# Side-chain changes in a minibinder against a ChsH2 zinc ribbon protein

The target was a bacterial ChsH2 rubredoxin-like zinc ribbon domain-containing protein.

Target sequence: MPESIIKGYYENLRKGKLIGNKCKCGGYTFPPTAACEHCGNSETEAIELSGEGALLFVSHSMAPPPNPRFNKIAPYAYGHVCLEEGIYVQAIINGIDIEPESLMKYYEKCPVKVRADIIEAEGLPVLAFKIV

Starting binder sequence: SKEELKKELMSLFEQLFYVQYLFSEVFENDDMSDKELKETDAELEKMALDLRRQARAVLFAIFN

Predicted complex (target, then binder):
Amino acid sequence: MPESIIKGYYENLRKGKLIGNKCKCGGYTFPPTAACEHCGNSETEAIELSGEGALLFVSHSMAPPPNPRFNKIAPYAYGHVCLEEGIYVQAIINGIDIEPESLMKYYEKCPVKVRADIIEAEGLPVLAFKIV
Amino acid sequence: SKEELKKELMSLFEQLFYVQYLFSEVFENDDMSDKELKETDAELEKMALDLRRQARAVLFAIFN
């Protein structure tokens, strides 16, 4: 029995699992929340997501990173991903060249196929995506 | 303009990554009561949902 939705999210990431919520309205919420993001109904069920999606927007990390746990992995790319399930996720994009010219090329190619790539920052799992 | 929208999207991502930091602090805090956890989860969830909705709207405005 998870005592916290936030703690459950990180525990599942450590297991390599993207666990979201499916509502009876047909909507998905990820990262999970107590109530459906779309209709507010709290009667949702956990569902494992594929981690497959499309990168829609990419840019470079801020300096300094707004998340201090990312200080040692900066600089990094980040972007907006739409998962196959129709869920929109903002995350680090791992494994790409962050130089402005390279980022512009990726941006111009979007949408491009990506896959979840769970990385680690200061001992905590972080959801990222890699171009496939 | 598209440039103003792109800057707004980047600012929203900055805020979302800061909220992720706050989530990580909850994950590492073993001293919270069940009530404190529930209240903190709800507050952070609301912040994240509001920002995700804004980011999605700005993204669609850039490309539509």
């Amino acid at each position: 029995m998870p005592e916290s939705i936030i703690k459950g999210y990180y525990e599942n990431l450590r297991k390599g699992k993207l666990i979201g919520n499916k509502c009876k309205c047909g909507g998905y919420t990820f990262p999970p929340t107590a109530a459906c993001e779309h209709c507010g109904n709290s009667e949702t069920e956990a569902i494992e997501l594929s981690g497959e999606g499309a990168l829609l927007f990419v840019s470079h990390s801020m300096a300094p990173p707004p998340n201090p746990r990312f200080n040692k992995i900066a600089p990094y790319a980040y972007g907006h991903v739409c998962l196959e399930e129709g869920i929109y996720v903002q995350a680090i994009i791992n494994g790409i060249d962050i130089e402005p010219e390279s980022l512009m090329k990726y941006y111009e190619k979007c949408p491009v196929k990506v896959r979840a790539d769970i990385i680690e920052a200061e001992g905590l799992p972080v959801l990222a995506f890699k171009i496939v | 303009s598209k440039e103003e929208l792109k800057k707004e999207l980047m600012s929203l991502f900055e805020q979302l990554f800061y909220v992720q930091y706050l989530f990580s602090e909850v994950f590492e805090n073993d001293d919270m009561s069940d009530k404190e956890l529930k209240e903190t989860d709800a507050e952070l969830e609301k912040m994240a949902l509001d920002l995700r909705r804004q980011a999605r709207a700005v993204l669609f405005a850039i490309f539509n």

Every structure and every effect on binding described here was predicted by computer, not measured.

## 1. Phenylalanine 23 to glutamate

Changing phenylalanine 23 to glutamate, in the binder's first helix, was predicted to stabilize the complex relative to the starting design. The phenyl ring had rested against target Ile6 and Tyr10. Glutamate kept both neighbours and added a hydrogen bond to Tyr10, suggesting that an acceptor suited this site better than a purely nonpolar ring. This variant became the current lead.

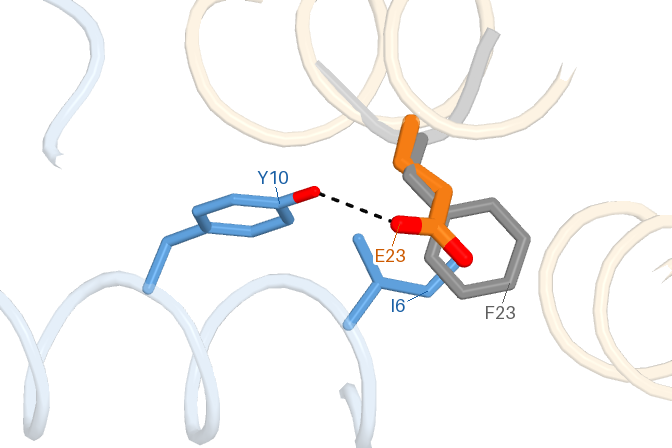
Phenylalanine 23 (gray) to glutamate (orange), with target Ile6 and Tyr10 in blue. In every panel, a dashed line is a polar contact in that particular model; some don't hold up in repeat predictions, and the text doesn't count them.

## 2. Arginine 52 to lysine

In the second helix, changing arginine 52 to lysine was predicted to destabilize the complex, and the lead was kept. Both side chains formed a salt bridge with target Glu37, but the accompanying hydrogen bond moved from the target backbone at Pro31 to Phe30. Since the charge was conserved, arginine's longer reach or broader donor group may have fitted better in this design.

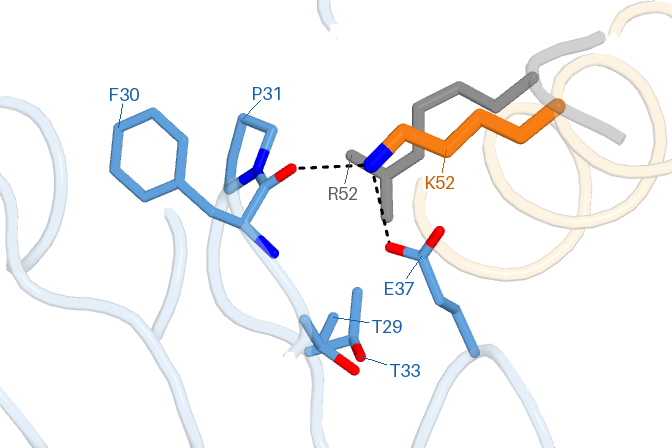
Arginine 52 to lysine, near target Phe30, Pro31 and Glu37.

## 3. Leucine 49 to serine

Predicted stability was essentially unchanged by the second-helix change of leucine 49 to serine, which was not adopted. Leucine had lain against target Thr33 and Glu37, whereas serine hydrogen-bonded to Glu37. Binder Arg52 and Arg53 lost their hydrogen bonds to the target backbone, so gains and losses may have cancelled.

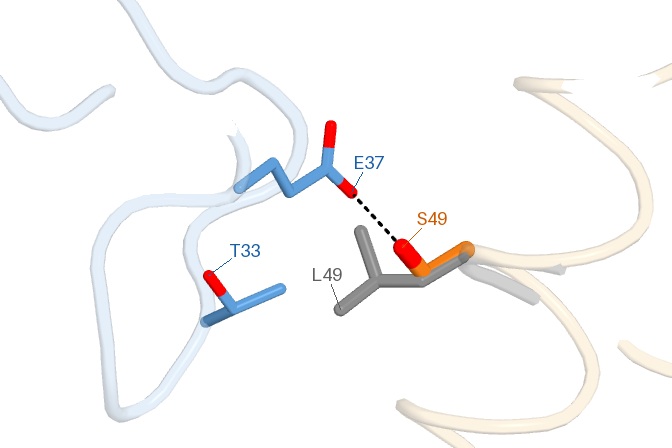
Leucine 49 to serine, beside target Thr33 and Glu37.

## 4. Aspartate 41 to arginine

Changing aspartate 41 to arginine was predicted to destabilize the complex. From the second helix, aspartate had hydrogen-bonded to target Ser4 and the backbone of Ile5, at the start of a target helix, where exposed backbone amides generally favor an acceptor. Arginine, a donor, touched target Ile5 and Ile6 but made neither bond, a likely reason for the decline. Binder Glu23 also lost contact with target Tyr10.

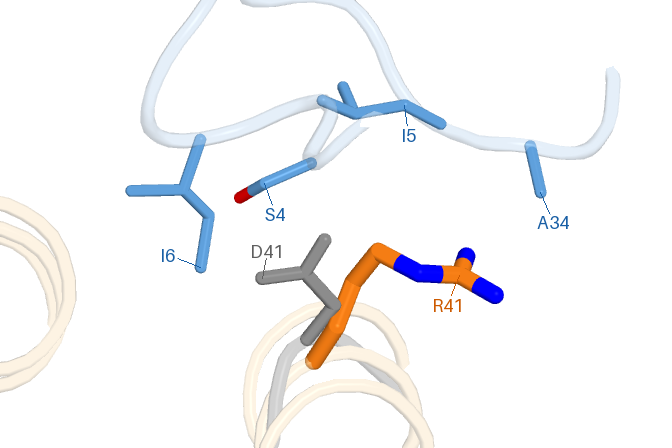
Aspartate 41 to arginine, with target Ser4, Ile5, Ile6 and Ala34.

## 5. Arginine 52 to leucine

A large destabilization was predicted for the change of arginine 52 to leucine. The binder could not be placed reliably, leaving its new contacts unknown. A leucine side chain can reproduce neither arginine's salt bridge to target Glu37 nor its hydrogen bond to the backbone of target Pro31, so it was probably ill suited to this polar site.

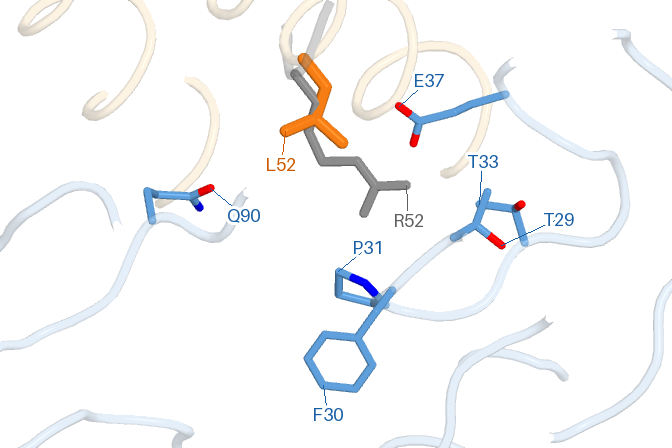
Arginine 52 to leucine, near target Phe30, Pro31, Glu37 and Gln90.

## 6. Arginine 56 to proline

Changing arginine 56 to proline left predicted stability about level, and the lead stood. Arginine had paired with target Glu37 and leaned on Tyr88. Proline gave up the salt bridge but touched target His80 as well as Tyr88. Although proline usually strains a helix, the added packing along the second helix may have offset the losses.

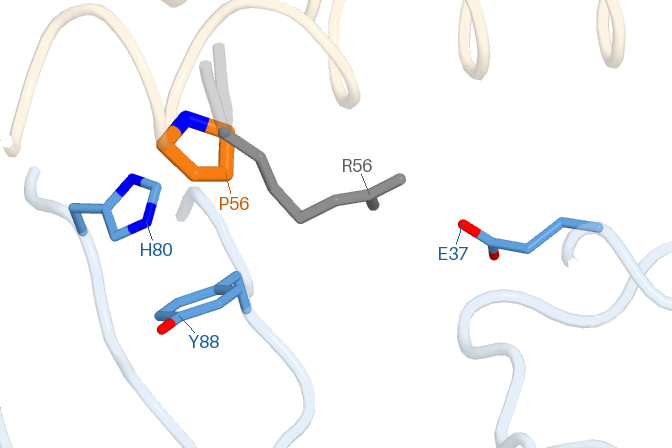
Arginine 56 to proline, with target Glu37, His80 and Tyr88.

## 7. Glutamate 23 to tryptophan

The change of glutamate 23 to tryptophan was predicted to destabilize the complex. The indole retained contact with target Ile6 and Tyr10 and extended to Tyr9 and Pro31, but glutamate's hydrogen bond to Tyr10 disappeared. With both phenylalanine and tryptophan falling below glutamate, the site appeared to favor a smaller, polar group over broad aromatic contact.

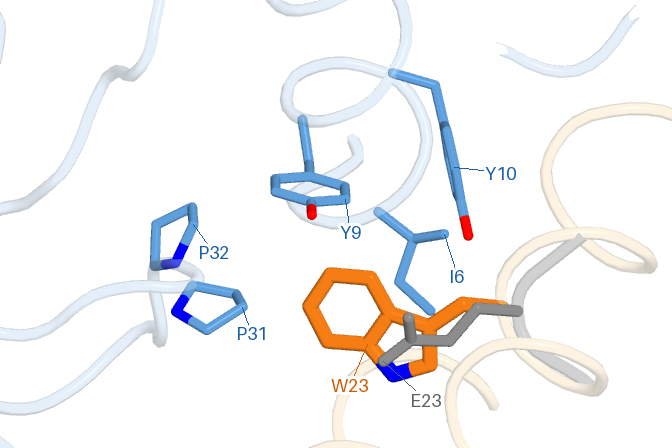
Glutamate 23 to tryptophan, among target Ile6, Tyr9, Tyr10 and Pro31.

## 8. Phenylalanine 17 to alanine

Changing phenylalanine 17 to alanine had little predicted effect and was not carried forward. The ring had reached from the first helix to target Pro66, Phe70, Tyr78, Gln90, Ala91 and Ile92. Alanine made only a backbone hydrogen bond to target Asn67. The contacts did not explain why losing so much packing was tolerated.

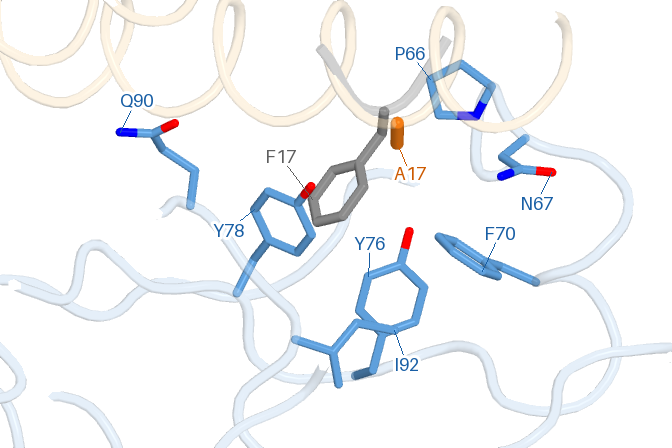
Phenylalanine 17 to alanine, with target Pro66, Asn67, Phe70, Tyr78 and Ile92.

## 9. Arginine 52 to tyrosine

Changing arginine 52 to tyrosine was predicted to destabilize the complex severely. As with leucine, no trustworthy bound arrangement emerged, so any explanation was tentative. Tyrosine can donate a hydrogen bond, but its rigid, neutral ring was presumably a poor substitute for a flexible cation near target Pro31 and Glu37.

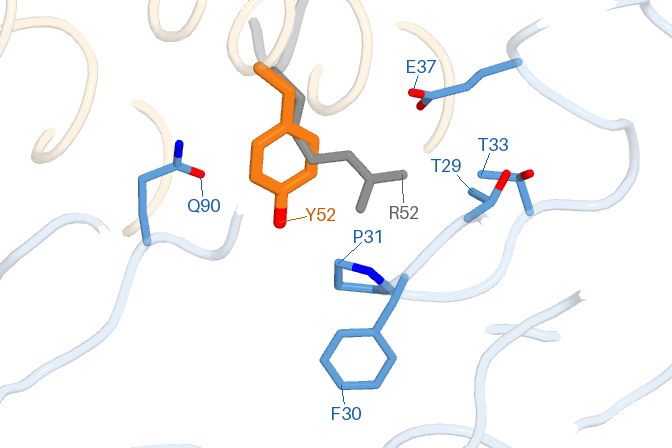
Arginine 52 to tyrosine, near target Phe30, Pro31, Glu37 and Gln90.

## 10. Aspartate 41 to glutamine

The change of aspartate 41 to glutamine was predicted to be roughly neutral, and aspartate stayed. Glutamine preserved the hydrogen bonds to target Ser4 and the Ile5 backbone and added one to the Ile6 backbone. Set beside the arginine variant, this suggested that accepting hydrogen bonds mattered more here than negative charge. Binder Glu23 again parted from target Tyr10, this time without a net penalty.

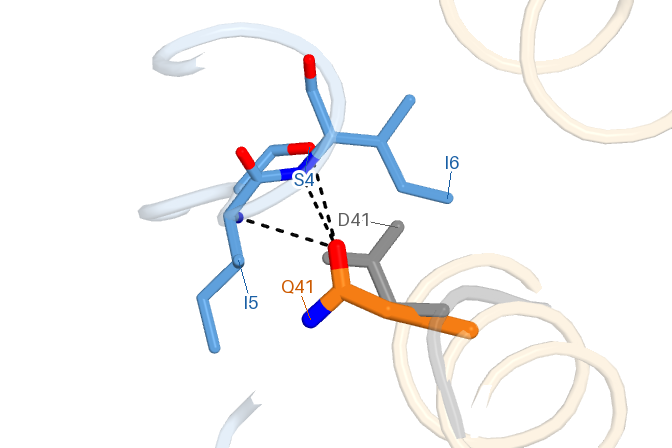
Aspartate 41 to glutamine, beside target Ser4, Ile5 and Ile6.

## 11. Phenylalanine 13 to isoleucine

In the first helix, changing phenylalanine 13 to isoleucine was predicted to stabilize the complex greatly. Isoleucine kept the ring's contacts with target Phe57, Tyr78, Gly79 and Gln90 but no longer reached His80. Binder Glu14 gained a hydrogen bond to the backbone of target Met62, and the backbone of binder Phe17 gained one to target Asn67.

The smaller side chain may have let the helix settle more closely against the target. Although binder Arg52 lost its bonds to target Pro31 and Glu37, this variant became the current lead.

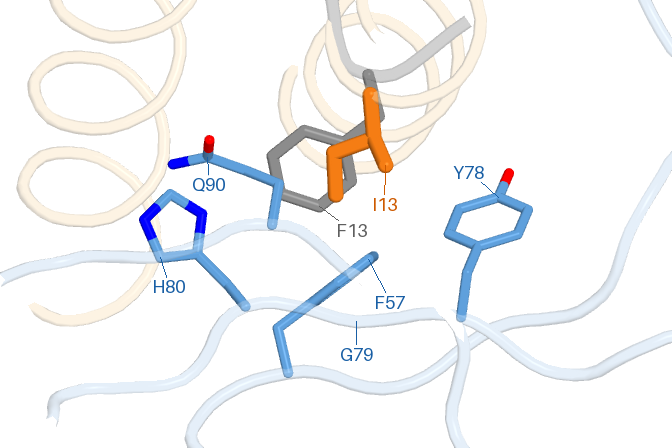
Phenylalanine 13 to isoleucine, with target Phe57, Tyr78, Gly79, His80 and Gln90.

## 12. Phenylalanine 27 to methionine

Little difference in stability was predicted on changing phenylalanine 27 to methionine, so the lead was retained. Near the end of the first helix, the ring had spanned target Lys7, Tyr10, Glu11, Arg14, Leu124 and Pro125. Methionine reached only Lys7 and Tyr10 of that set, which hinted that the remaining contacts contributed little.

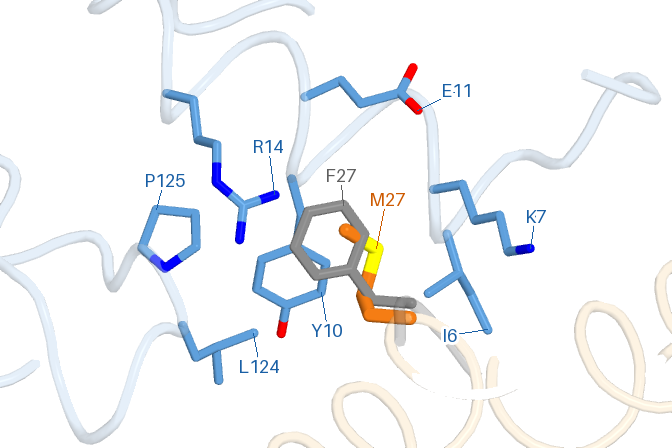
Phenylalanine 27 to methionine, near target Lys7, Tyr10, Arg14 and Leu124.

## 13. Leucine 9 to aspartate and arginine 52 to lysine

Together, the changes of leucine 9 to aspartate and arginine 52 to lysine were predicted to stabilize the complex, and both entered the current lead. In the first helix, leucine's contact with target Phe57 gave way to hydrogen bonds between aspartate and target Tyr78 and His80. Arginine had been resting against target Pro31 and Gln90, while lysine hydrogen-bonded to the backbone of target Phe30.

The new polar bonds plausibly helped, but the credit could not be divided. Aspartate was never tried alone, and lysine's unfavorable result had come in an earlier lead.

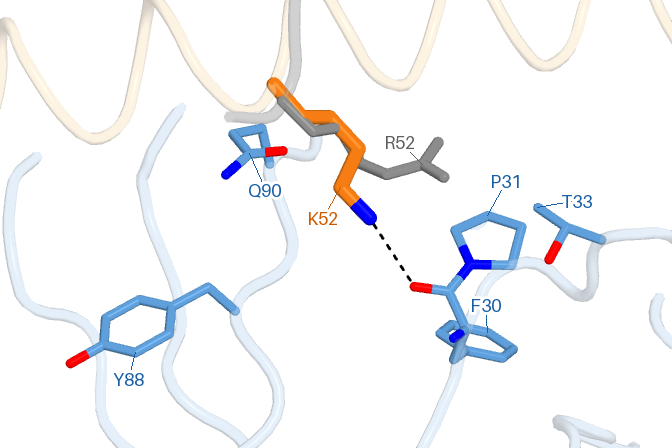
Arginine 52 to lysine, with target Phe30, Pro31, Tyr88 and Gln90.

## 14. Glutamate 14 to tyrosine and lysine 52 to glutamine

Changing both glutamate 14 to tyrosine and lysine 52 to glutamine was predicted to destabilize the complex sharply. The first-helix glutamate had hydrogen-bonded to target Tyr76 and the Met62 backbone, whereas tyrosine kept only a contact with target Pro66. Glutamine lost lysine's bond to target Phe30 and merely grazed that region. Either loss, or both, could have been responsible.

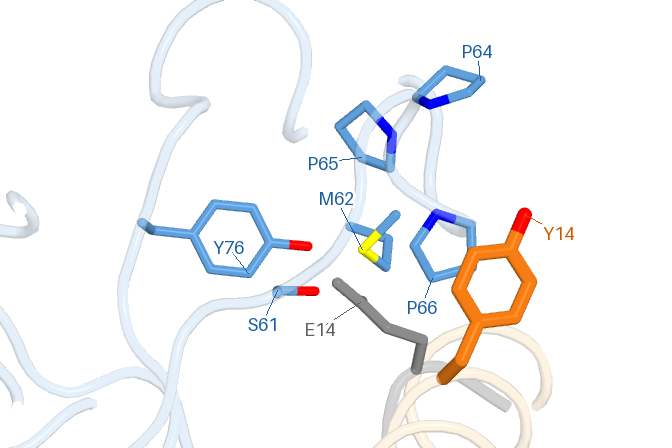
Glutamate 14 to tyrosine, near target Met62, Pro66 and Tyr76.

## 15. Tyrosine 18 to serine

The complex was predicted to be strongly destabilized by the first-helix change of tyrosine 18 to serine. Tyrosine had lain against target Pro66, and serine instead hydrogen-bonded to that residue's backbone. Aromatic rings often stack favorably on proline, and the new bond apparently could not replace the lost surface.

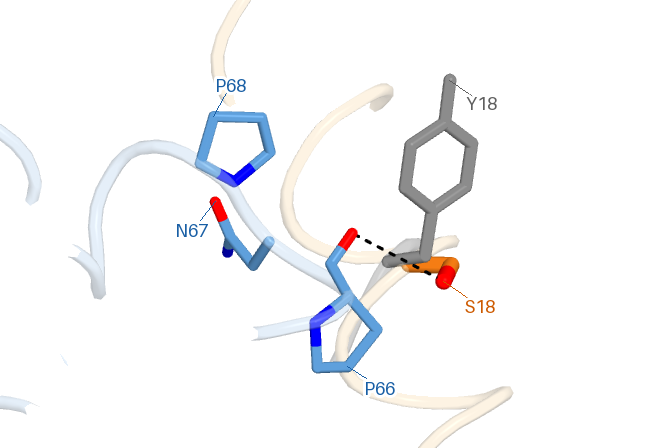
Tyrosine 18 to serine, beside target Pro66, Asn67 and Pro68.

## 16. Alanine 55 to tyrosine

Changing alanine 55 to tyrosine, in the second helix, was predicted to destabilize the complex greatly. Alanine had only brushed target His80, while tyrosine hydrogen-bonded to it and reached target Gln90. However, binder Asp9 lost its bond to target Tyr78, and binder Lys6 left target Phe57. The bulky ring probably disturbed the fit of the neighbouring helix.

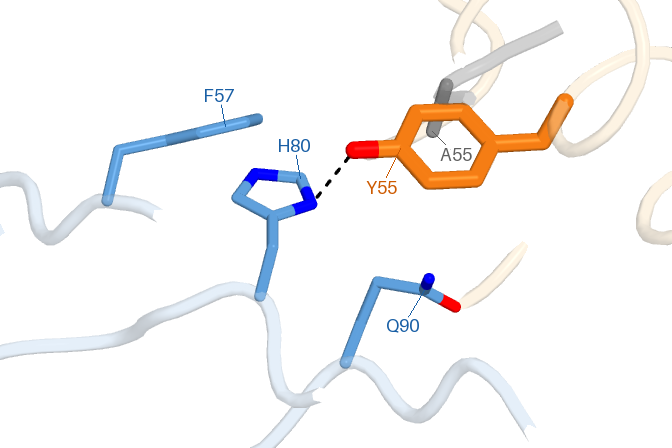
Alanine 55 to tyrosine, with target Phe57, His80 and Gln90.

## 17. Leucine 59 to alanine

For the change of leucine 59 to alanine, the prediction was a large destabilization. Late in the second helix, leucine had covered target Phe57 and His80, of which alanine reached only His80. Binder Asp9 also lost its bond to target Tyr78. Leucine's nonpolar bulk therefore seemed both to cover the target's strands and to support nearby contacts.

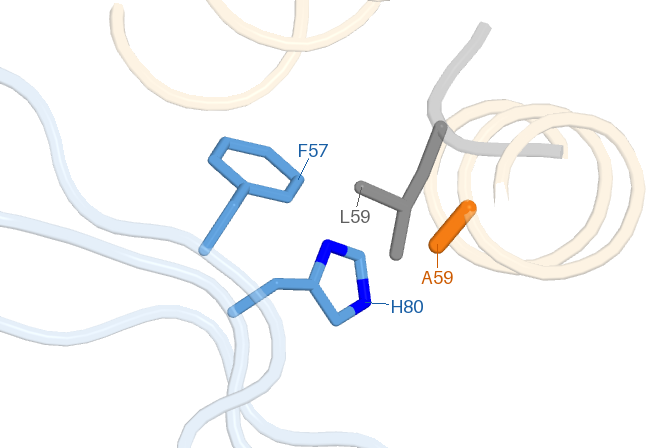
Leucine 59 to alanine, beside target Phe57 and His80.

## 18. Arginine 53 to lysine

Changing arginine 53 to lysine made no appreciable difference to predicted stability, and arginine was kept. Its hydrogen bond from the second helix to the backbone of target Glu37 appeared dispensable, since lysine found no lasting partner on the target.

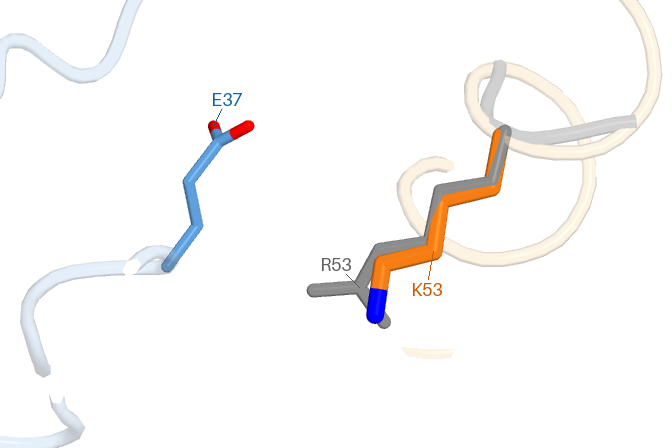
Arginine 53 to lysine, near target Glu37.

## 19. Tyrosine 18 to phenylalanine and glutamate 45 to threonine

The paired changes of tyrosine 18 to phenylalanine and glutamate 45 to threonine were predicted to destabilize the complex, and neither was kept. Phenylalanine still met target Pro66. In the second helix, threonine stayed against target Thr33 but lacked glutamate's hydrogen bond to the Ala34 backbone. That loss may have contributed, although it could not be separated from removal of the tyrosine hydroxyl.

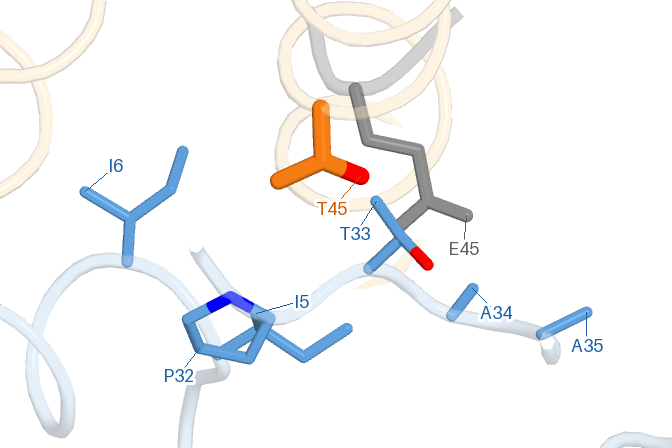
Glutamate 45 to threonine, with target Ile5, Thr33 and Ala34.

## The final design

Variant 13 was the best overall, with a confidently modelled interface and a complex predicted to be far more stable than the starting one. It carried leucine 9 to aspartate, phenylalanine 13 to isoleucine, phenylalanine 23 to glutamate and arginine 52 to lysine.

Final binder sequence: SKEELKKEDMSLIEQLFYVQYLESEVFENDDMSDKELKETDAELEKMALDLKRQARAVLFAIFN

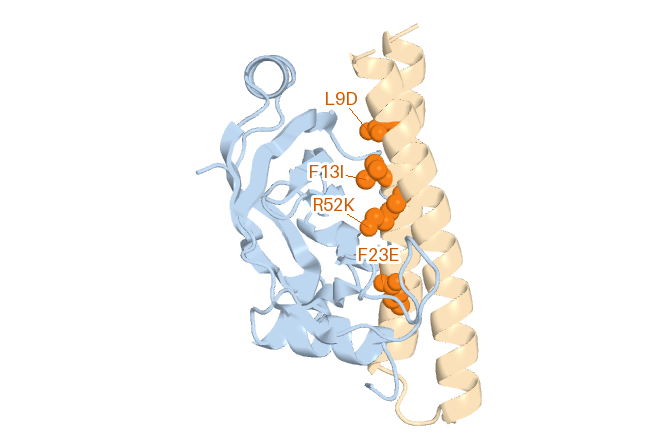
The final complex, with the target pale blue, the binder pale orange and the side chains that differ from the start as orange spheres.

## What the predictions favored

Over the target's strands, the predictions favored nonpolar side chains of well-matched size: isoleucine rather than phenylalanine at binder position 13, leucine at 59 against target Phe57, and a small residue at 55. Binder position 18 appeared to need a ring against target Pro66.

At polar sites, they favored hydrogen-bond acceptors: glutamate at binder position 23 near target Tyr10, and aspartate or glutamine at 41 against target Ser4 and Ile5. Binder Asp9, Glu14 and Glu45 fitted the same pattern, although each was tested only in a paired change. Binder position 52 did best with a flexible cation near target Phe30 and Pro31, arginine in the early leads and lysine alongside binder Asp9.

The changes to avoid in the binder were leucine or tyrosine at 52, arginine at 41, aromatic bulk at 13, 23 or 55, and truncation at 18 or 59. Binder positions 17, 27, 49, 53 and 56 each tolerated the replacement tried, so extensive contact alone was a poor guide to which side chains supported predicted binding.